# A nanobody against the HigA antitoxin: review of the interface

The nanobody covered a patch of helices and adjoining loops on the HigA family addiction module antidote protein from Enterobacteriaceae. This surface combined nonpolar and aromatic side chains with several acidic ones and stretches of exposed backbone.

Target sequence: MKLSLKIKYSKIDECEVAMTTMKARPSSVADILLNEYLKPLAMSSRDLANLMGVPYSRIDDILRHSKNISNREGELLSKIFNTDSDFWIKLQENYINHTCKFHK

Starting nanobody: EVQLVESGGRLVRTGGSLRLSCAASGFAVSDYIIGWFRQAPGKEREVVAAILGALGGAWHADFVKGRFTISRDNAKNTVYLQMNSLKPEDTAVYYCAALEKNIPLHQENFPYWGQGTQVTVSS

Computed backbone of the complex, before any changes:
């Protein structure tokens, strides 16, 4: 029993250990984009779609359906909102990595 | 030292026009998000327009679209707010403010503010 538990515990992957040490889920691209950028400016999804040169439905995919952004879209957001070029992709990767850490 | 100085506020009649200027020093206006905000007596301060990043261009709040135009002159390190078709409800103190890269766009995060310029629109 003790050896059995030690073997199982020693094989616990990084996701399970990270769950016990992390107290807060990082914000998603959708959450940050909506709450920290669009709402403070009262910018509509249509306004953003026009600035990015994408269909309005794509902004809905990102904001309402939490779809992942592409590298190109991350670049566009950085140039629209004056962030580092990899800011949005890193934010997305951090969110995805945290989700992975909780699903195992 | 980062400074922002607004000018151009005055009394105008309903339907009139006015141009506000925000002269910046200590930084290049092209490197920051520059916004115009306004605060009417007894009301919360609200965003009016902004010059965003390189692809963001000029952004305007819905309540001023078609009437106000924000613009930037990098050579003069100055941001303007052209205000047309003015209404009494546009009466407010107008502020320009600047925000560094990577900082969320909430107005409480803007570290640099001008002292404000009064715009009064009479009936």
């Amino acid at each position: 029993m003790k050896l059995s538990l030690k073997i199982k515990y020693s094989k616990i992957d990084e996701c399970e250990v990270a769950m016990t040490t992390m107290k807060a889920r990082p914000s998603s691209v959708a959450d940050i984009l909506l709450n920290e950028y669009l709402k403070p400016l009262a910018m509509s999804s249509r306004d953003l779609a026009n600035l990015m040169g994408v269909p309005y439905s794509r902004i809905d995919d990102i904001l309402r359906h939490s779809k992942n952004i592409s590298n190109r879209e991350g670049e566009l957001l950085s140039k629209i909102f004056n962030t580092d070029s990899d800011f949005w992709i890193k934010l997305q990767e951090n969110y995805i990595n945290h989700t992975c850490k909780f699903h195992k | 030292e980062v400074q922002l100085v607004e000018s151009g506020g005055r009394l105008v009649r309903t339907g009139g026009s006015l141009r506000l200027s925000c002269a910046a020093s200590g930084f290049a206006v092209s490197d920051y998000i520059i916004g115009w905000f306004r605060q009417a007596p007894g009301k919360e301060r609200e965003v009016v327009a902004a010059i965003l990043g390189a692809l963001g261009g000029a952004w305007h709040a819905d309540f001023v679209k078609g009437r106000f135009t924000i613009s930037r002159d990098n050579a003069k390190n100055t941001v303007y707010l052209q205000m047309n078709s003015l209404k009494p409800e546009d009466t407010a103190v107008y502020y320009c403010a600047a925000l560094e890269k990577n900082i969320p766009l909430h107005q409480e995060n803007f570290p640099y503010w001008g002292q404000g310029t009064q715009v009064t629109v009479s009936s």

Every structure and binding outcome here was computed, with no affinity measurement behind it. Residues are numbered sequentially along each chain, without an antibody scheme. Each design was made from, and compared with, the best one so far, called the working design.

## CDR1 and the middle of CDR3

The first design combined A28K and I34V in CDR1, where neither original residue had a lasting contact with the target. The pair left the binder's predicted hold about as it was. Lys28 and Val34 made no stable contact either, which probably explains the indifference.

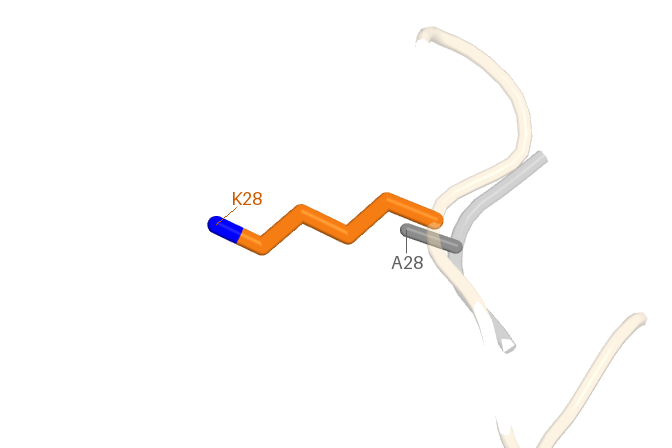
A28K, with no target residue near enough to draw; close-ups show the old side chain in gray, the new in orange and target residues in blue. In every panel, a dashed line is a polar contact in that particular model; a bond that most other predictions lack is treated as absent in the text.

P104E replaced a CDR3 proline that rested against target Glu36. With this replacement, the complex was predicted to be far less stable. No reliable binding arrangement emerged, so there were no new contacts to read. In this sequence context, the loop may have depended on the stiffness of a proline.

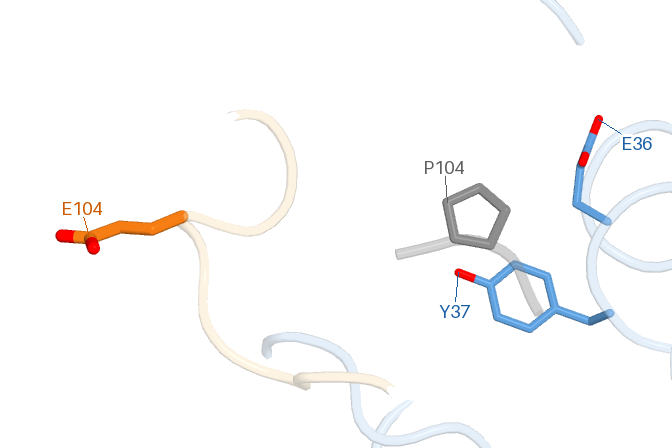
P104E laid onto the earlier design's pose, with target Glu36 and Tyr37.

I103V shortened a CDR3 side chain that only grazed target Tyr37. The variant showed essentially unchanged computed binding. Valine grazed the same tyrosine, suggesting that the extra methyl group had contributed little.

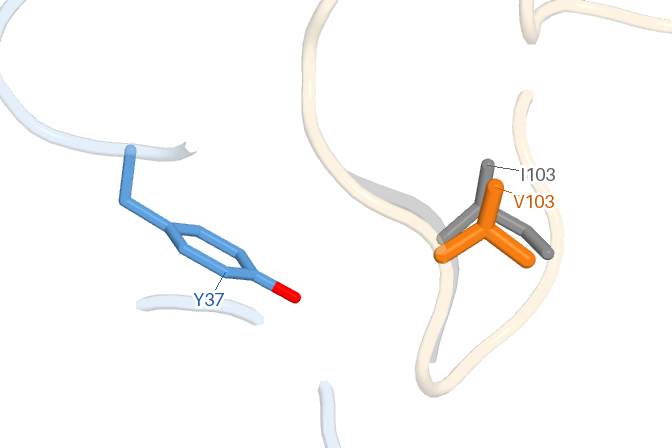
I103V beside target Tyr37.

## CDR2 against the helix bearing Lys79

G56I added a side chain where a CDR2 glycine lay just within reach of target Leu51, Lys79 and Ile80. According to the model, it likely had little effect on binding. Isoleucine settled against Leu51 and Ile80, but this added nonpolar contact brought no evident gain, and the starting sequence remained the working design.

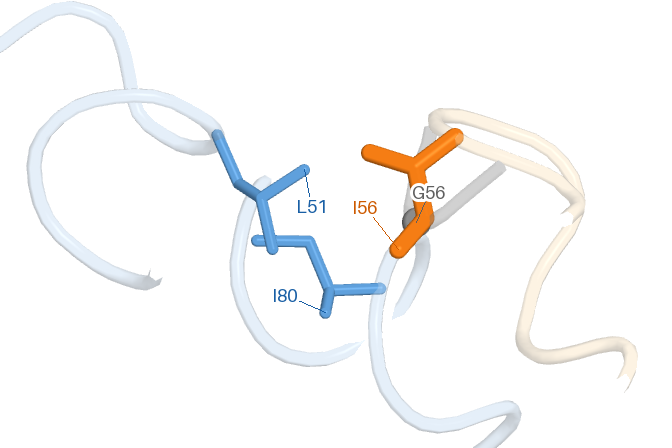
G56I with target Leu51 and Ile80.

A54P replaced a CDR2 alanine whose backbone was hydrogen-bonded to that of target Lys79. It left the predicted hold tighter and was carried forward. Proline, which has no amide hydrogen to donate, lay against Lys79 without that bond. Its ring may have compensated through packing and by restraining the loop in a suitable shape.

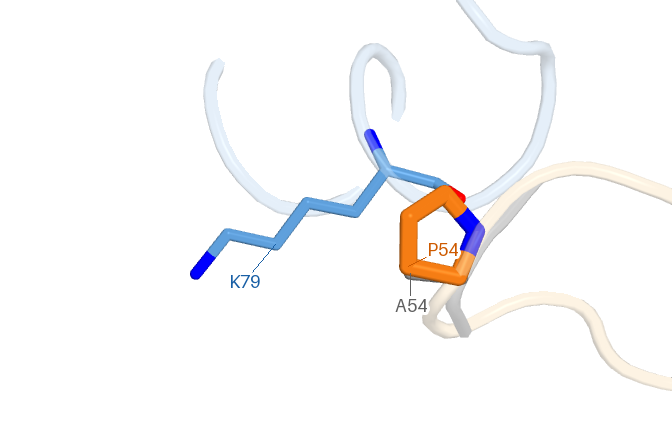
A54P beside target Lys79.

## Around the target's Asn82 loop

N102H changed a CDR3 asparagine that shared a backbone hydrogen bond with target Asn82, leaned on Thr83, and hydrogen-bonded to both the backbone and side chain of Asp84. With histidine there, the complex was expected to be much less stable. The variant could not be placed with confidence. A bulkier ring probably could not reproduce the bonding geometry of the small amide.

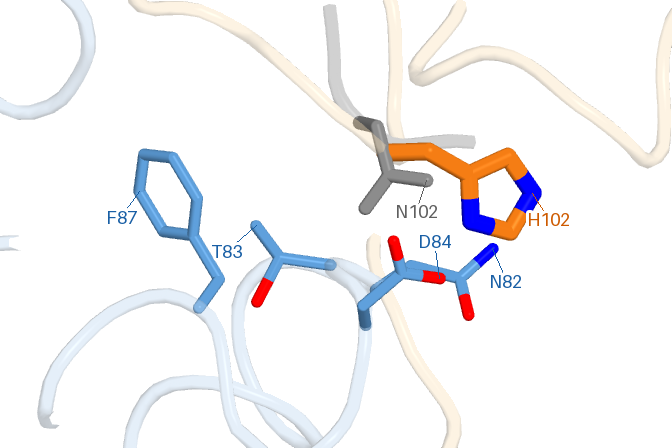
N102H with target Asn82, Thr83, Asp84 and Phe87.

The next design paired N102G with I103R, removing the same asparagine side chain and replacing the isoleucine that skimmed target Tyr37. This variant showed far poorer predicted binding, and its position on the target was uncertain. Loss of the asparagine's hydrogen bonds was a plausible cause, although the arginine's share could not be separated.

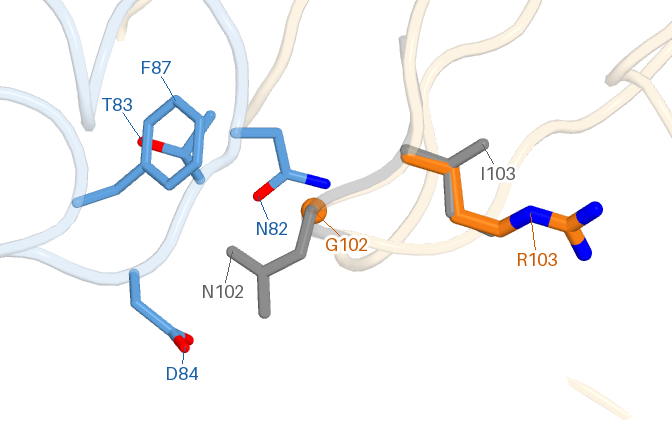
N102G and I103R with target Asn82, Thr83, Asp84 and Phe87.

G53F put an aromatic ring on a CDR2 glycine that bonded backbone to backbone with target Ile80. From the modelling, it likely diminished binding severely. Phenylalanine kept that bond and added contact with target Asn82, so the contacts did not explain the loss. The loop may have needed glycine's small size or backbone freedom.

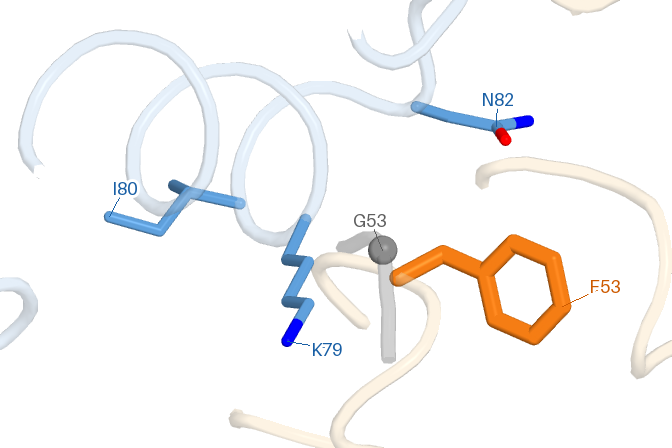
G53F with target Lys79, Ile80 and Asn82.

N102K exchanged the asparagine engaging target Asn82, Thr83 and Asp84 for a long, positive side chain. It left the modelled hold far looser, with no dependable arrangement of the complex. All the replacements at this position fitted one reading: a compact amide that both donates and accepts hydrogen bonds suited this loop, and a charge opposite to Asp84 was no substitute.

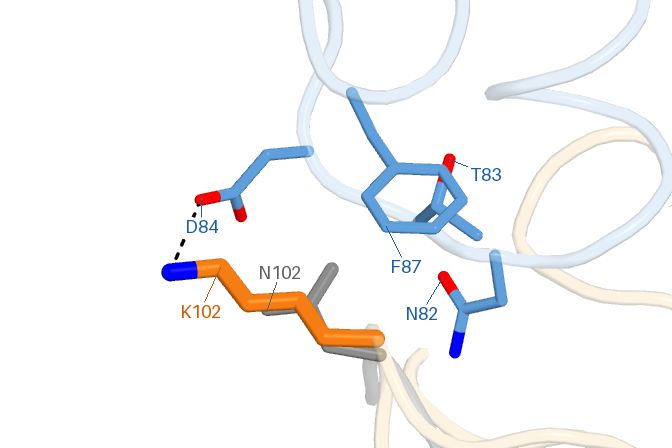
N102K with target Asn82, Thr83, Asp84 and Phe87.

## The Glu36 and Lys79 helices

H106K replaced a CDR3 histidine that hydrogen-bonded to the target's Asn35 backbone and Glu36 while lying against Glu36 and Pro40. With lysine, the complex was predicted to be less stable. Lys106 kept the packing and formed a salt bridge with Glu36, but lost the bond to Asn35. Elsewhere, binder Leu52 shifted from target Ile80 to Leu41, binder Leu55 reached Ile80, and binder Val47 left Leu41. The salt bridge apparently did not make up for histidine's more specific fit.

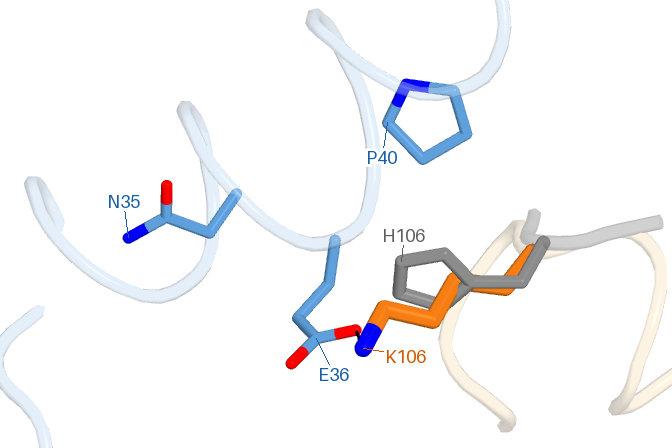
H106K with target Asn35, Glu36 and Pro40.

P54K and L55I together altered two CDR2 residues that pressed on target Lys79, the leucine also bonding to its backbone. The variant showed poorer computed binding. Lys54 hardly reached Lys79, Ile55 touched it without the backbone bond, and binder Gly53 lost its bond to target Ile80. Lost rigidity, repulsion between lysines or isoleucine's branching could each have unsettled the loop.

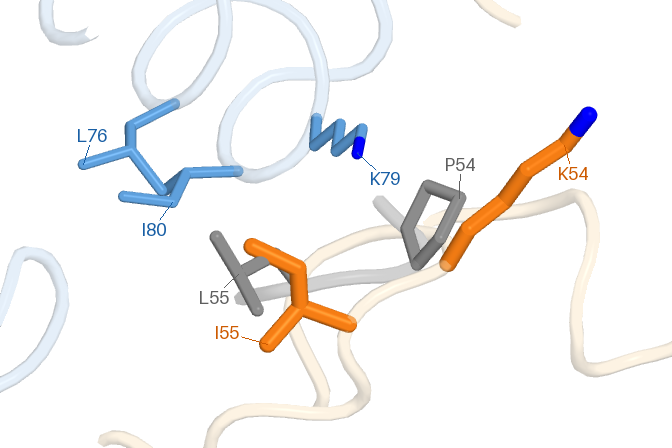
P54K and L55I with target Leu76, Lys79 and Ile80.

P104E and L105P came together in CDR3. Pro104 had rested on target Glu36, while Leu105 had bonded to the Glu36 backbone and contacted target Tyr37, Leu41 and Phe81. By the model's account, the pair likely enhanced binding, and both joined the working design.

Glu104 lay against Glu36 and Tyr37 despite the nearby like charge. Pro105 kept contact with Tyr37 and Leu41 but gave up Phe81 and the backbone bond, so contacts alone did not explain the gain. Since P104E without L105P had fared very badly, albeit before A54P, the new proline may have restored the stiffness lost next door.

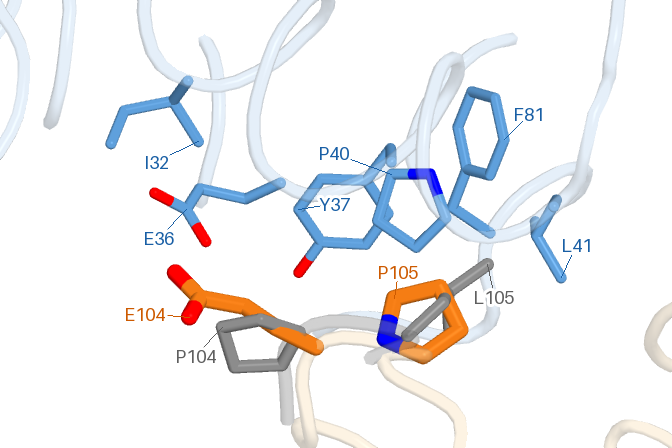
P104E and L105P with target Ile32, Glu36, Tyr37, Pro40, Leu41 and Phe81.

## The nonpolar patch around Leu41

W59V shrank a CDR2 tryptophan that, in the working design, hydrogen-bonded to the target's Leu41 backbone and covered Leu41, Met43 and Asp47. The replacement tightened the predicted hold and was kept. Valine touched only Met43, which binder Leu52 now also reached, while binder Val47 lost contact with Leu41. Removing the bulky ring may have let CDR2 sit more comfortably around the methionine.

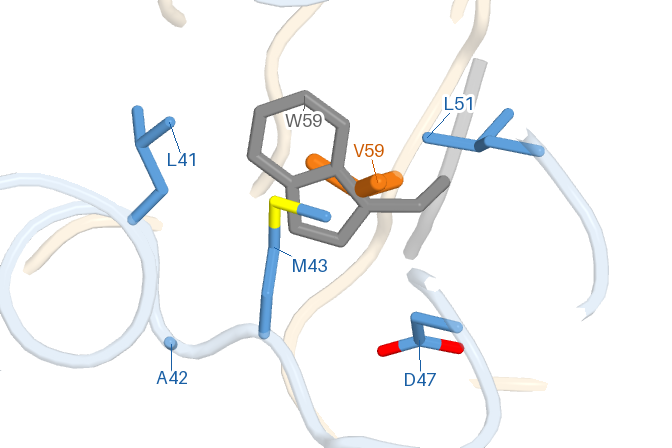
W59V with target Leu41, Ala42, Met43, Asp47 and Leu51.

P105N replaced the CDR3 proline seated on target Tyr37 and Leu41. With asparagine, the complex was expected to be far less stable, and no trustworthy placement was found. Leucine and proline had both offered nonpolar surface here. A polar amide probably suited the patch poorly, and it also left positions 104 and 105 without a proline.

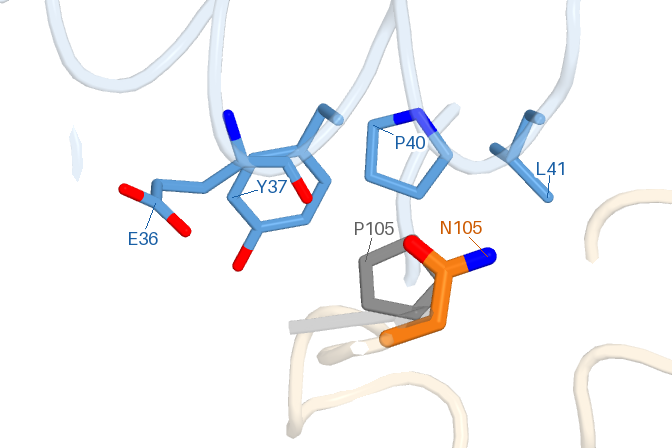
P105N laid onto the earlier design's pose, with target Glu36, Tyr37, Pro40 and Leu41.

## The target segment from Leu76 to Asp84

K101R changed a CDR3 lysine that ran along target Asn82 and Thr83 and formed a salt bridge with Asp84. The variant showed poorer predicted binding. Arginine kept the packing and hydrogen-bonded to Asn82 and the Thr83 backbone, but the salt bridge disappeared. That loss seemingly outweighed the new bonds, even though binder Gly53 regained its bond to target Ile80 and binder Glu104 no longer sat near the charge of target Glu36.

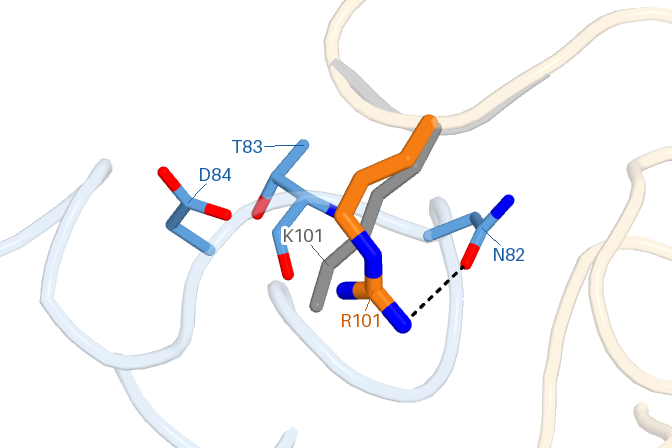
K101R with target Asn82, Thr83 and Asp84.

L55W enlarged a CDR2 leucine that leaned on target Lys79. The model suggested that it likely made little difference to binding, and it was not kept. Tryptophan spread across target Leu51, Leu76, Lys79 and Ile80, while binder Leu52 lost contact with target Phe81, perhaps offsetting the gain.

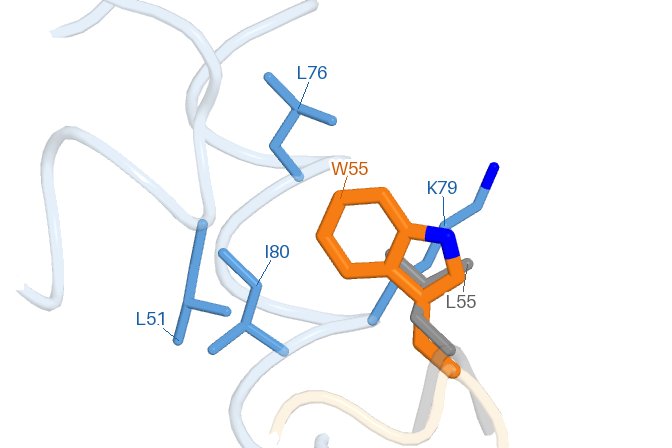
L55W with target Leu51, Leu76, Lys79 and Ile80.

## The interface as a whole

The best design carried A54P, W59V, P104E and L105P. It was predicted to bind far better than the starting nanobody, with a confidently modelled interface.

Final nanobody: EVQLVESGGRLVRTGGSLRLSCAASGFAVSDYIIGWFRQAPGKEREVVAAILGPLGGAVHADFVKGRFTISRDNAKNTVYLQMNSLKPEDTAVYYCAALEKNIEPHQENFPYWGQGTQVTVSS

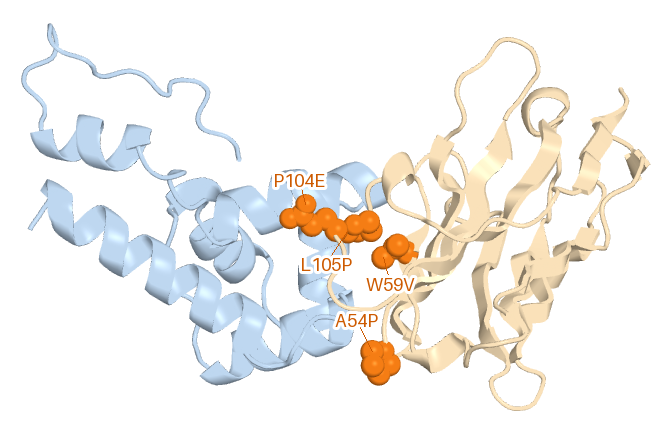
The whole final complex, with the target in pale blue, the binder in pale orange and side chains that differ from the start as orange spheres.

The predictions favored precise polar partners in CDR3: asparagine at 102 for the target's Asn82 to Asp84 loop, lysine at 101 for Asp84, and histidine at 106 for Glu36 and Pro40. They also favored a nonpolar residue at 105 over target Tyr37 and Leu41, and a proline at either 104 or 105. In CDR2 they favored glycine at 53, proline at 54 against target Lys79, and a compact valine at 59 on target Met43. Binder Leu52 on the nonpolar patch and the salt bridge from binder Lys65 to target Asp47 were also part of the interface, but neither residue was varied.

The predictions argued against replacing Asn102, adding bulk at 53, placing a polar residue at 105, or introducing Glu104 without Pro105. Larger nonpolar side chains at 55 and 56 touched more of the target without improving predicted binding.